Interviewer: The target is a DUF985 domain-containing protein from Eggerthia catenaformis: MNAQYWIDKLDLEPHIEGGYFKQTFVSSEYINLEDGRIREASSNILFLLTASNPSHLHRLKSEETWFYHYGHSLSIHMIYPDGHYECAKIGNGENELLSYTVKRNVIFGSSIDSDCDNDYSIVSCVVSPAFHYEDFEVFTQDELIKQYPHHRNIIKKMAYKKI

The starting minibinder is: NREKIRQVRRIIDRISAILDRLDPMANASGGATYDALVEIIRGANNISDPFYVLEFRLKMADN

Here is the predicted structure of the unmutated complex.
Amino acid sequence: MNAQYWIDKLDLEPHIEGGYFKQTFVSSEYINLEDGRIREASSNILFLLTASNPSHLHRLKSEETWFYHYGHSLSIHMIYPDGHYECAKIGNGENELLSYTVKRNVIFGSSIDSDCDNDYSIVSCVVSPAFHYEDFEVFTQDELIKQYPHHRNIIKKMAYKKI
Amino acid sequence: NREKIRQVRRIIDRISAILDRLDPMANASGGATYDALVEIIRGANNISDPFYVLEFRLKMADN
């Protein structure tokens, strides 16, 4: 089963951050957040990423939990507001997690570390509160390198060169 | 597609006119005005997401 099989089977569409997705759930419950936002309590997607089409570095005001389902293992790269870097690996290997929660306001993306451009991973992502683009930022390499110059290598790997 | 763009513009104009009428009532607590504003906010998130995607795709096409 290649990536295109799953894209067709699951009716996935391109995502702005990279990869292919389908929203599978949005909560019918609304919450009032301290900053005045009104949002659904959570939303879920199925997400397919390839080695050549990663989740590029972005930031959300919400927490996001990644659940591994199938395919190659996946590295989640995080740059925290204080500038420190962290990497978590999800997959079905002995030293890999089945799920991982990215904290809100963390710049992050995910990659498949493979020389085969068509290697892929299928995950679910749960966003709490629900995903809306008002809460979303995506960055260029130049923007991030200005802010985090000692993370130049991961930024060049994971961020859009231009937008 | 021009007809669809015109329809979107008419909807935006109508929403703007409604908001102009609601501003003087902003201090009203609870009741029908509050519930209507909450429902409008819930819908606006769903409307704004496609506009964000369109704007992003236009930027990518220009580069």

What is the site like?

Designer: It includes the target's strand residues Tyr30, Asn32 and Gly36 through Glu40, helical Tyr133 and Glu134, and loop residues such as Ile16, His132 and Ile163. The structures and binding effects here are computed, not measured. Each round modifies the best design so far, the template.

Interviewer: What about isoleucine in place of Asn46 and phenylalanine in place of Arg57, on the binder's second helix?

Designer: The starting design has no reliable pose, so neither has known partners. Computed binding goes down. The variant is equally unplaced, leaving no contacts to explain why.

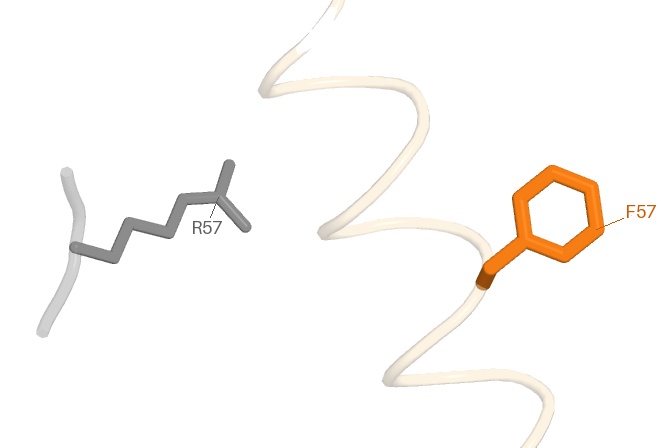
Phenylalanine in place of Arg57, with old side chains gray, new ones orange and target residues blue, though none is near enough to appear here. Throughout, dashed lines are the polar contacts of just the one model drawn; the discussion ignores those that don't recur across predictions.

Interviewer: And isoleucine in place of Arg42, with serine in place of Asp49?

Designer: These charged residues also lack assigned partners. The pair is predicted to be deleterious, and the pose stays uncertain.

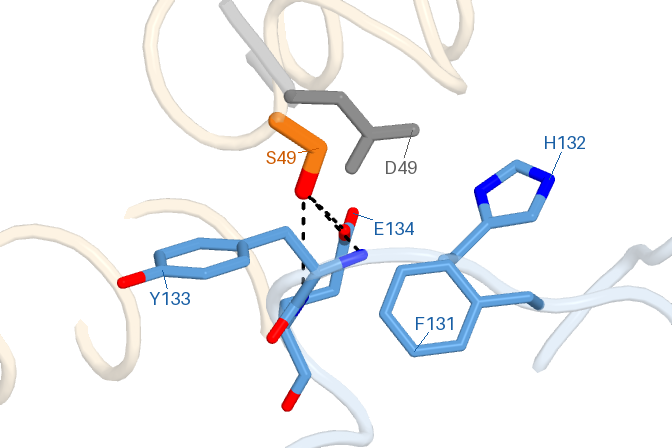
Serine in place of Asp49, with target residues Phe131 through Glu134.

Interviewer: Histidine in place of Asn45, and alanine in place of Lys59?

Designer: Their original contacts are unknown too. Computed binding goes down, with no dependable structure to interpret.

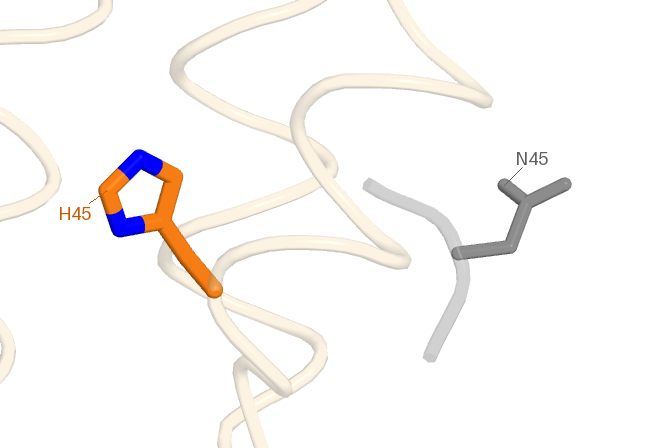
Histidine in place of Asn45, with no target residue within view.

Interviewer: Suppose arginine goes in place of both Tyr52 and Lys59?

Designer: Neither can be located against the target. The substitutions are predicted to be deleterious, and no clear pose emerges.

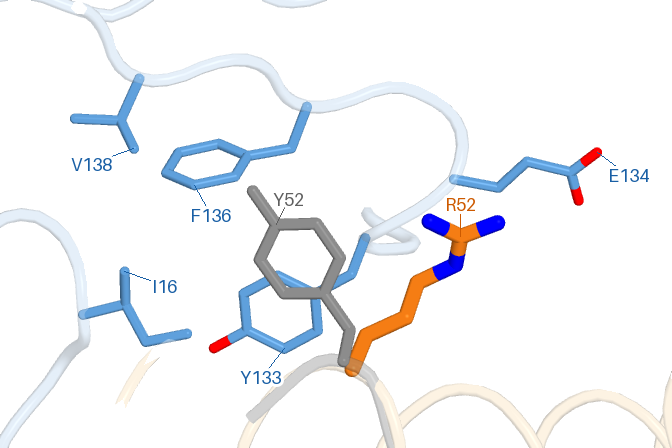
Arginine in place of Tyr52, with the target's Ile16, Tyr133 and Glu134.

Interviewer: What about arginine in place of Tyr34 and glutamine in place of Asn45?

Designer: Again, the old residues have no established contacts. Computed binding goes up sharply, and this becomes the template. In a now credible pose, Arg34 hydrogen-bonds to the target's Asn32, while Gln45 bonds to the target's Ile38 backbone and rests against its His132. Glutamine's extra reach may help, though either substitution could contribute.

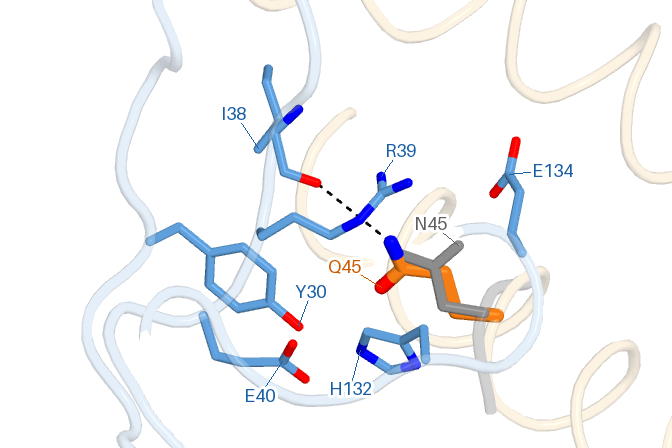
Glutamine in place of Asn45, with the target's Ile38 and His132.

Interviewer: Then methionine in place of Gln45, and leucine in place of Arg57?

Designer: Gln45 has the contacts just described, and Arg57 hydrogen-bonds to the target's Pro14 backbone. The pair is predicted to be strongly deleterious. The pose becomes uncertain, perhaps because neither nonpolar side chain can keep those backbone bonds.

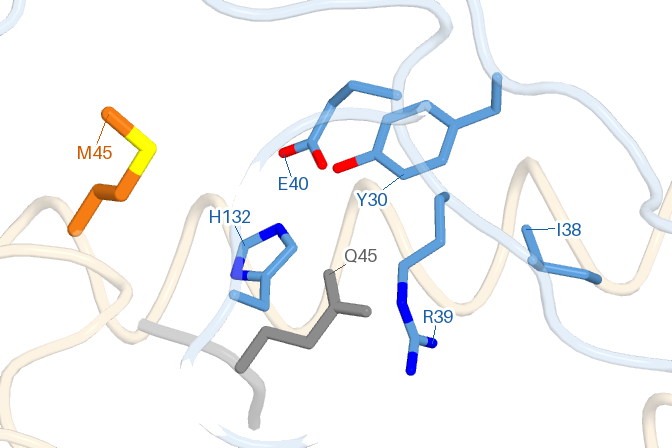
Methionine in place of Gln45, with the target's Ile38 and His132.

Interviewer: Glutamate in place of Ala36, with isoleucine in place of Val38?

Designer: Ala36 has no lasting partner, and Val38 lies against the target's Tyr30. Computed binding goes down steeply. The isoleucine keeps that contact and the glutamate finds none. Other contacts form, but the binder's Asn27 loses its hydrogen bonds to the target's Asn32 and Gly36, so an unfavorable shift may be responsible.

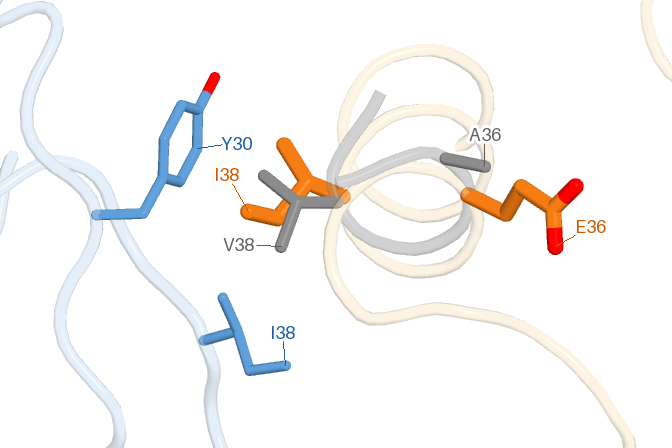
Isoleucine in place of Val38 and glutamate in place of Ala36, with the target's Tyr30 and Ile38.

Interviewer: How about serine in place of Tyr52 and leucine in place of Val53?

Designer: Both touch the target's Tyr133, with Tyr52 also covering its Glu134 and Val53 its Ile16. The prediction is deleterious. Serine keeps only Tyr133 and leucine only Ile16, a thinner packing that apparently outweighs new contacts along the first helix.

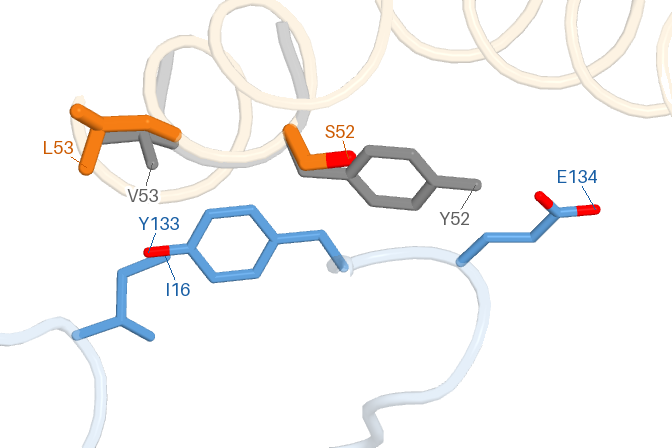
Serine in place of Tyr52 and leucine in place of Val53, with the target's Ile16, Tyr133 and Glu134.

Interviewer: Methionine in place of Phe56, and glutamine in place of Asn63?

Designer: Phe56 nestles among the target's Ile16, Tyr160 and Ile163, and the terminal Asn63 meets its Lys162. Computed binding goes down. Glutamine retains Lys162, while methionine trades Tyr160 for the target's Val138. A flexible chain may fill this hydrophobic patch less well than a ring.

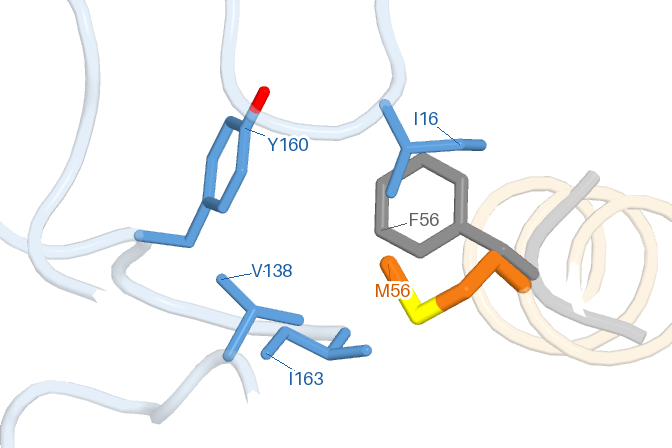
Methionine in place of Phe56, with the target's Ile16, Val138, Tyr160 and Ile163.

Interviewer: What about tyrosine in place of both Asp23 and Arg34?

Designer: Asp23, on the first helix, only grazes the target's Gly36 through Arg39, and Arg34 bonds to its Asn32. This is predicted to be beneficial and becomes the template. Tyr23 lies across the target's Gly36, Arg37 and Ile38 and hydrogen-bonds to its Arg39 and Glu134. The restored Tyr34 both bonds to and leans on Asn32. Rings bearing hydroxyls seem to suit this partly polar surface, though the credit cannot be divided.

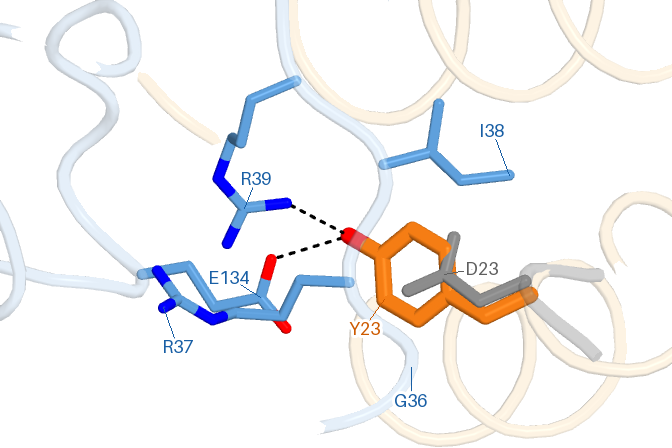
Tyrosine in place of Asp23, with the target's Gly36 through Arg39 and Glu134.

Interviewer: And arginine in place of both Gln45 and Lys59?

Designer: Gln45 spans the target's Ile38 backbone and His132, while Lys59 touches its Ile163. Computed binding goes down. Those contacts survive, and Arg45 adds a salt bridge to the target's Glu40 and a hydrogen bond to His132. However, it also sits against the target's Arg39, where repulsion may cancel the gains.

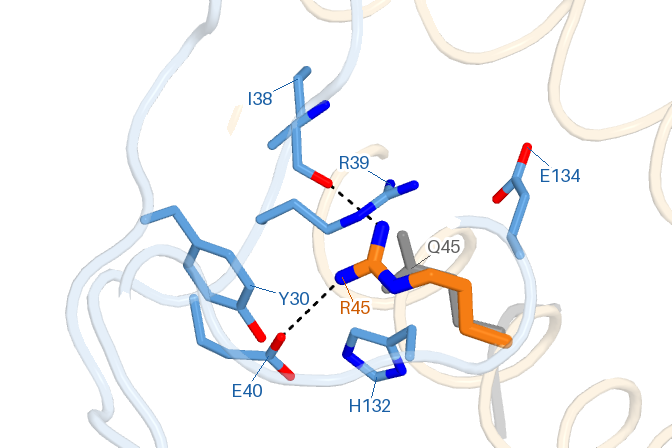
Arginine in place of Gln45, with the target's Arg39, Glu40 and His132.

Interviewer: Asparagine in place of Asp49, with serine in place of Phe56?

Designer: Asp49 rests on the target's His132 and Tyr133, hydrogen-bonding to the histidine and to the tyrosine's backbone. Phe56 fills the hydrophobic patch, now including Val138. The pair is predicted to be severely deleterious. No trustworthy pose remains, plausibly because a polar anchor and a nonpolar one are disturbed together.

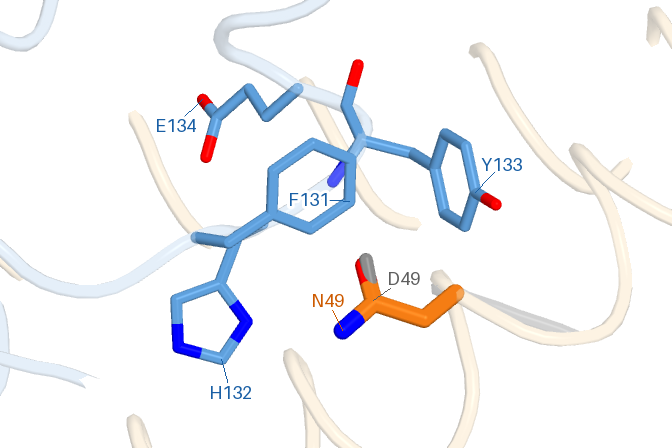
Asparagine in place of Asp49, with the target's His132 and Tyr133.

Interviewer: What of serine in place of Asp20 and leucine in place of Ile41?

Designer: Asp20 sits near the target's similarly charged Glu134, and Ile41 just brushes the target's Ile38. Computed binding goes down a long way. Both newcomers contact Ile38, but the binder's Tyr23 loses Gly36, Arg37 and Arg39, and its Asp13 now approaches Glu134. The first helix probably shifts, merely relocating the repulsion.

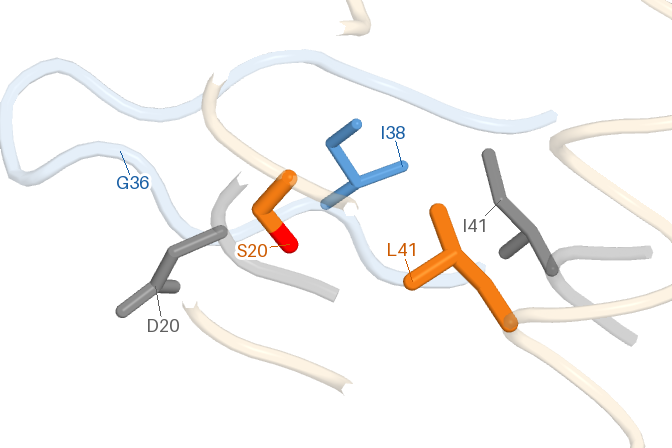
Serine in place of Asp20 and leucine in place of Ile41, with the target's Gly36 and Ile38.

Interviewer: Phenylalanine in place of Tyr23, and methionine in place of Asn63?

Designer: Tyr23 covers the target's strand and bonds to its Arg39 and Glu134, and Asn63 touches its Lys162. The predicted effect is strongly deleterious. Methionine keeps Lys162, but phenylalanine retains only the target's Ile38. That suggests the hydroxyl holds the ring in position, although the substitution is not isolated.

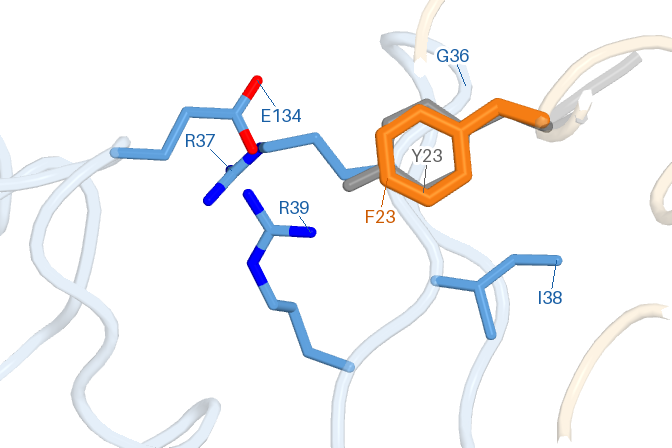
Phenylalanine in place of Tyr23, with the target's Gly36 through Arg39 and Glu134.

Interviewer: Leucine in place of Asp49, with isoleucine in place of Tyr52?

Designer: Between them, the originals engage the target's His132, Tyr133 and Glu134. Computed binding goes down heavily. Each replacement touches only Tyr133, and the binder's Gln45 leaves the target's Ile38 backbone for Glu134. Aliphatic side chains seem unable to sustain this polar network.

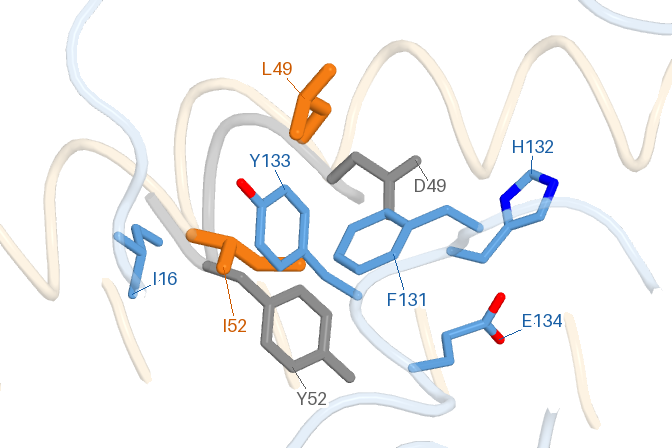
Leucine in place of Asp49 and isoleucine in place of Tyr52, with the target's His132, Tyr133 and Glu134.

Interviewer: How about glutamine in place of Arg42 and phenylalanine in place of Val53?

Designer: Arg42 leans on the target's Tyr30, and Val53 on its Ile16 and Tyr133. The pair is predicted to be deleterious. Glutamine adds hydrogen bonds to the target's Tyr30 and Glu40, but Phe53 loses Tyr133 and the binder's Phe56 loses Val138. As with leucine earlier, position 53 may not accommodate extra bulk.

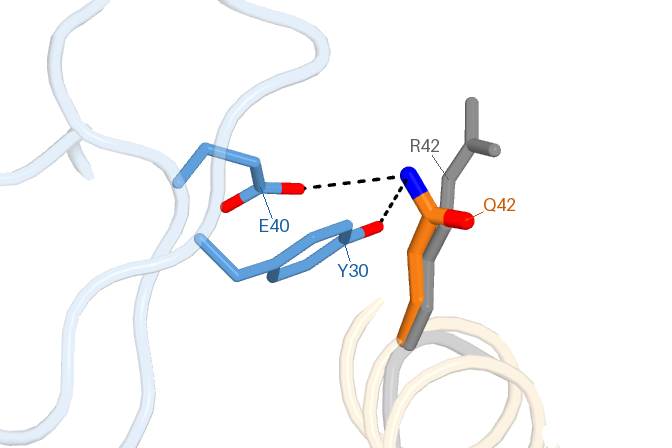
Glutamine in place of Arg42, with the target's Tyr30 and Glu40.

Interviewer: Tyrosine in place of Phe56, and tryptophan in place of Met60?

Designer: Phe56 occupies the hydrophobic patch, and Met60 touches the target's Ile163. Computed binding goes down. Tyrosine exchanges the target's Tyr160 for Phe136, while tryptophan adds its Ile16 and Tyr160. These broader contacts do not explain the decline.

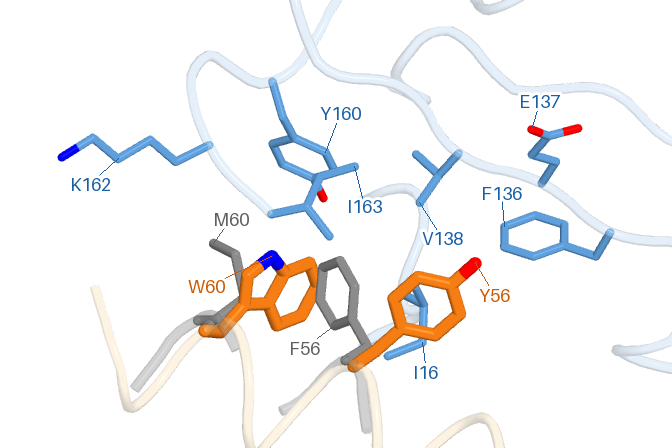
Tyrosine in place of Phe56 and tryptophan in place of Met60, with the target's Ile16, Phe136, Tyr160 and Ile163.

Interviewer: And threonine in place of Asp49, with histidine in place of Tyr52?

Designer: Asp49 bonds to the target's His132 and Tyr133, and Tyr52 covers its Tyr133 and Glu134. This is predicted to be highly deleterious. Both replacements keep only packing against Tyr133, so polarity alone seems insufficient without the original shape or charge.

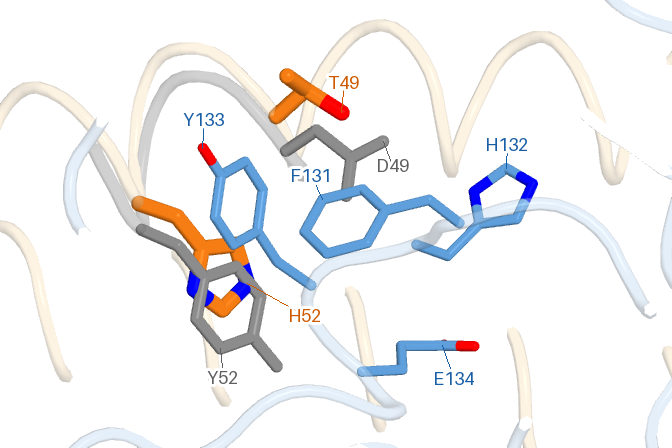
Threonine in place of Asp49 and histidine in place of Tyr52, with the target's His132, Tyr133 and Glu134.

Interviewer: Phenylalanine in place of Asp49, with alanine in place of Val53?

Designer: Both originals touch the target's Tyr133, with Asp49 also holding its His132 and Val53 its Ile16. Computed binding goes down greatly. Phenylalanine rests on His132 without hydrogen bonds, alanine makes no stable contact, and the binder's Tyr23 and Tyr52 lose partners. The interface appears to loosen broadly.

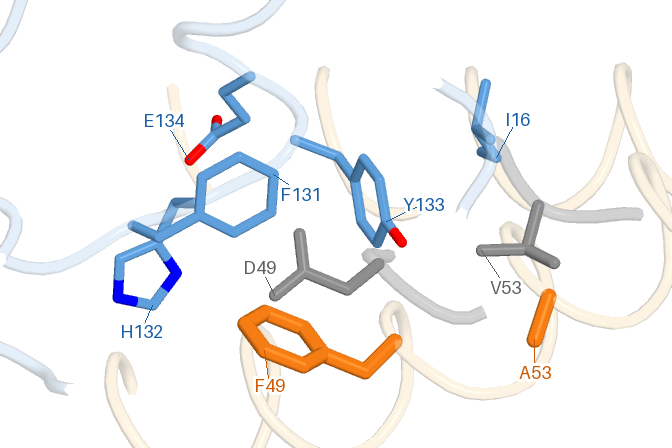
Phenylalanine in place of Asp49 and alanine in place of Val53, with the target's Ile16, His132 and Tyr133.

Interviewer: Which design comes out best?

Designer: The template from round ten, with tyrosine in place of the original Asp23 and glutamine in place of Asn45: NREKIRQVRRIIDRISAILDRLYPMANASGGATYDALVEIIRGAQNISDPFYVLEFRLKMADN

Its modelled interface is well defined, and its computed binding is far above that of the start.

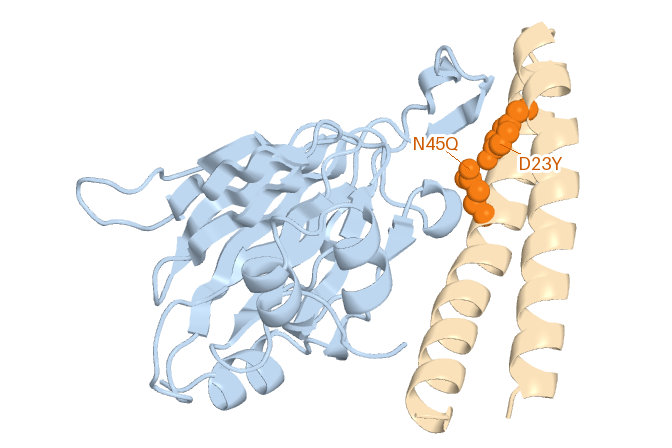
The whole complex, with the target pale blue, the binder pale orange and side chains differing from the start as orange spheres.

Interviewer: So what does this target want from a binder?

Designer: Substitutions come in pairs, so individual preferences are inferences. Along the target's Gly36 to Arg39 strand, the predictions favor a ring with a hydroxyl at binder position 23 and a neutral hydrogen-bond donor, glutamine, at 45, with Asn27 and Tyr34 engaging the target's Asn32. Around the target's His132 and Tyr133, they favor aspartate at 49, tyrosine at 52 and a compact valine at 53. The patch around the target's Ile16 and Ile163 is best served by phenylalanine at 56.

They disfavor replacing Asp49, dropping the Tyr23 hydroxyl, resizing Val53, or making position 45 positive or nonpolar. They also warn against gaining a local contact at the expense of those holding the first helix in place.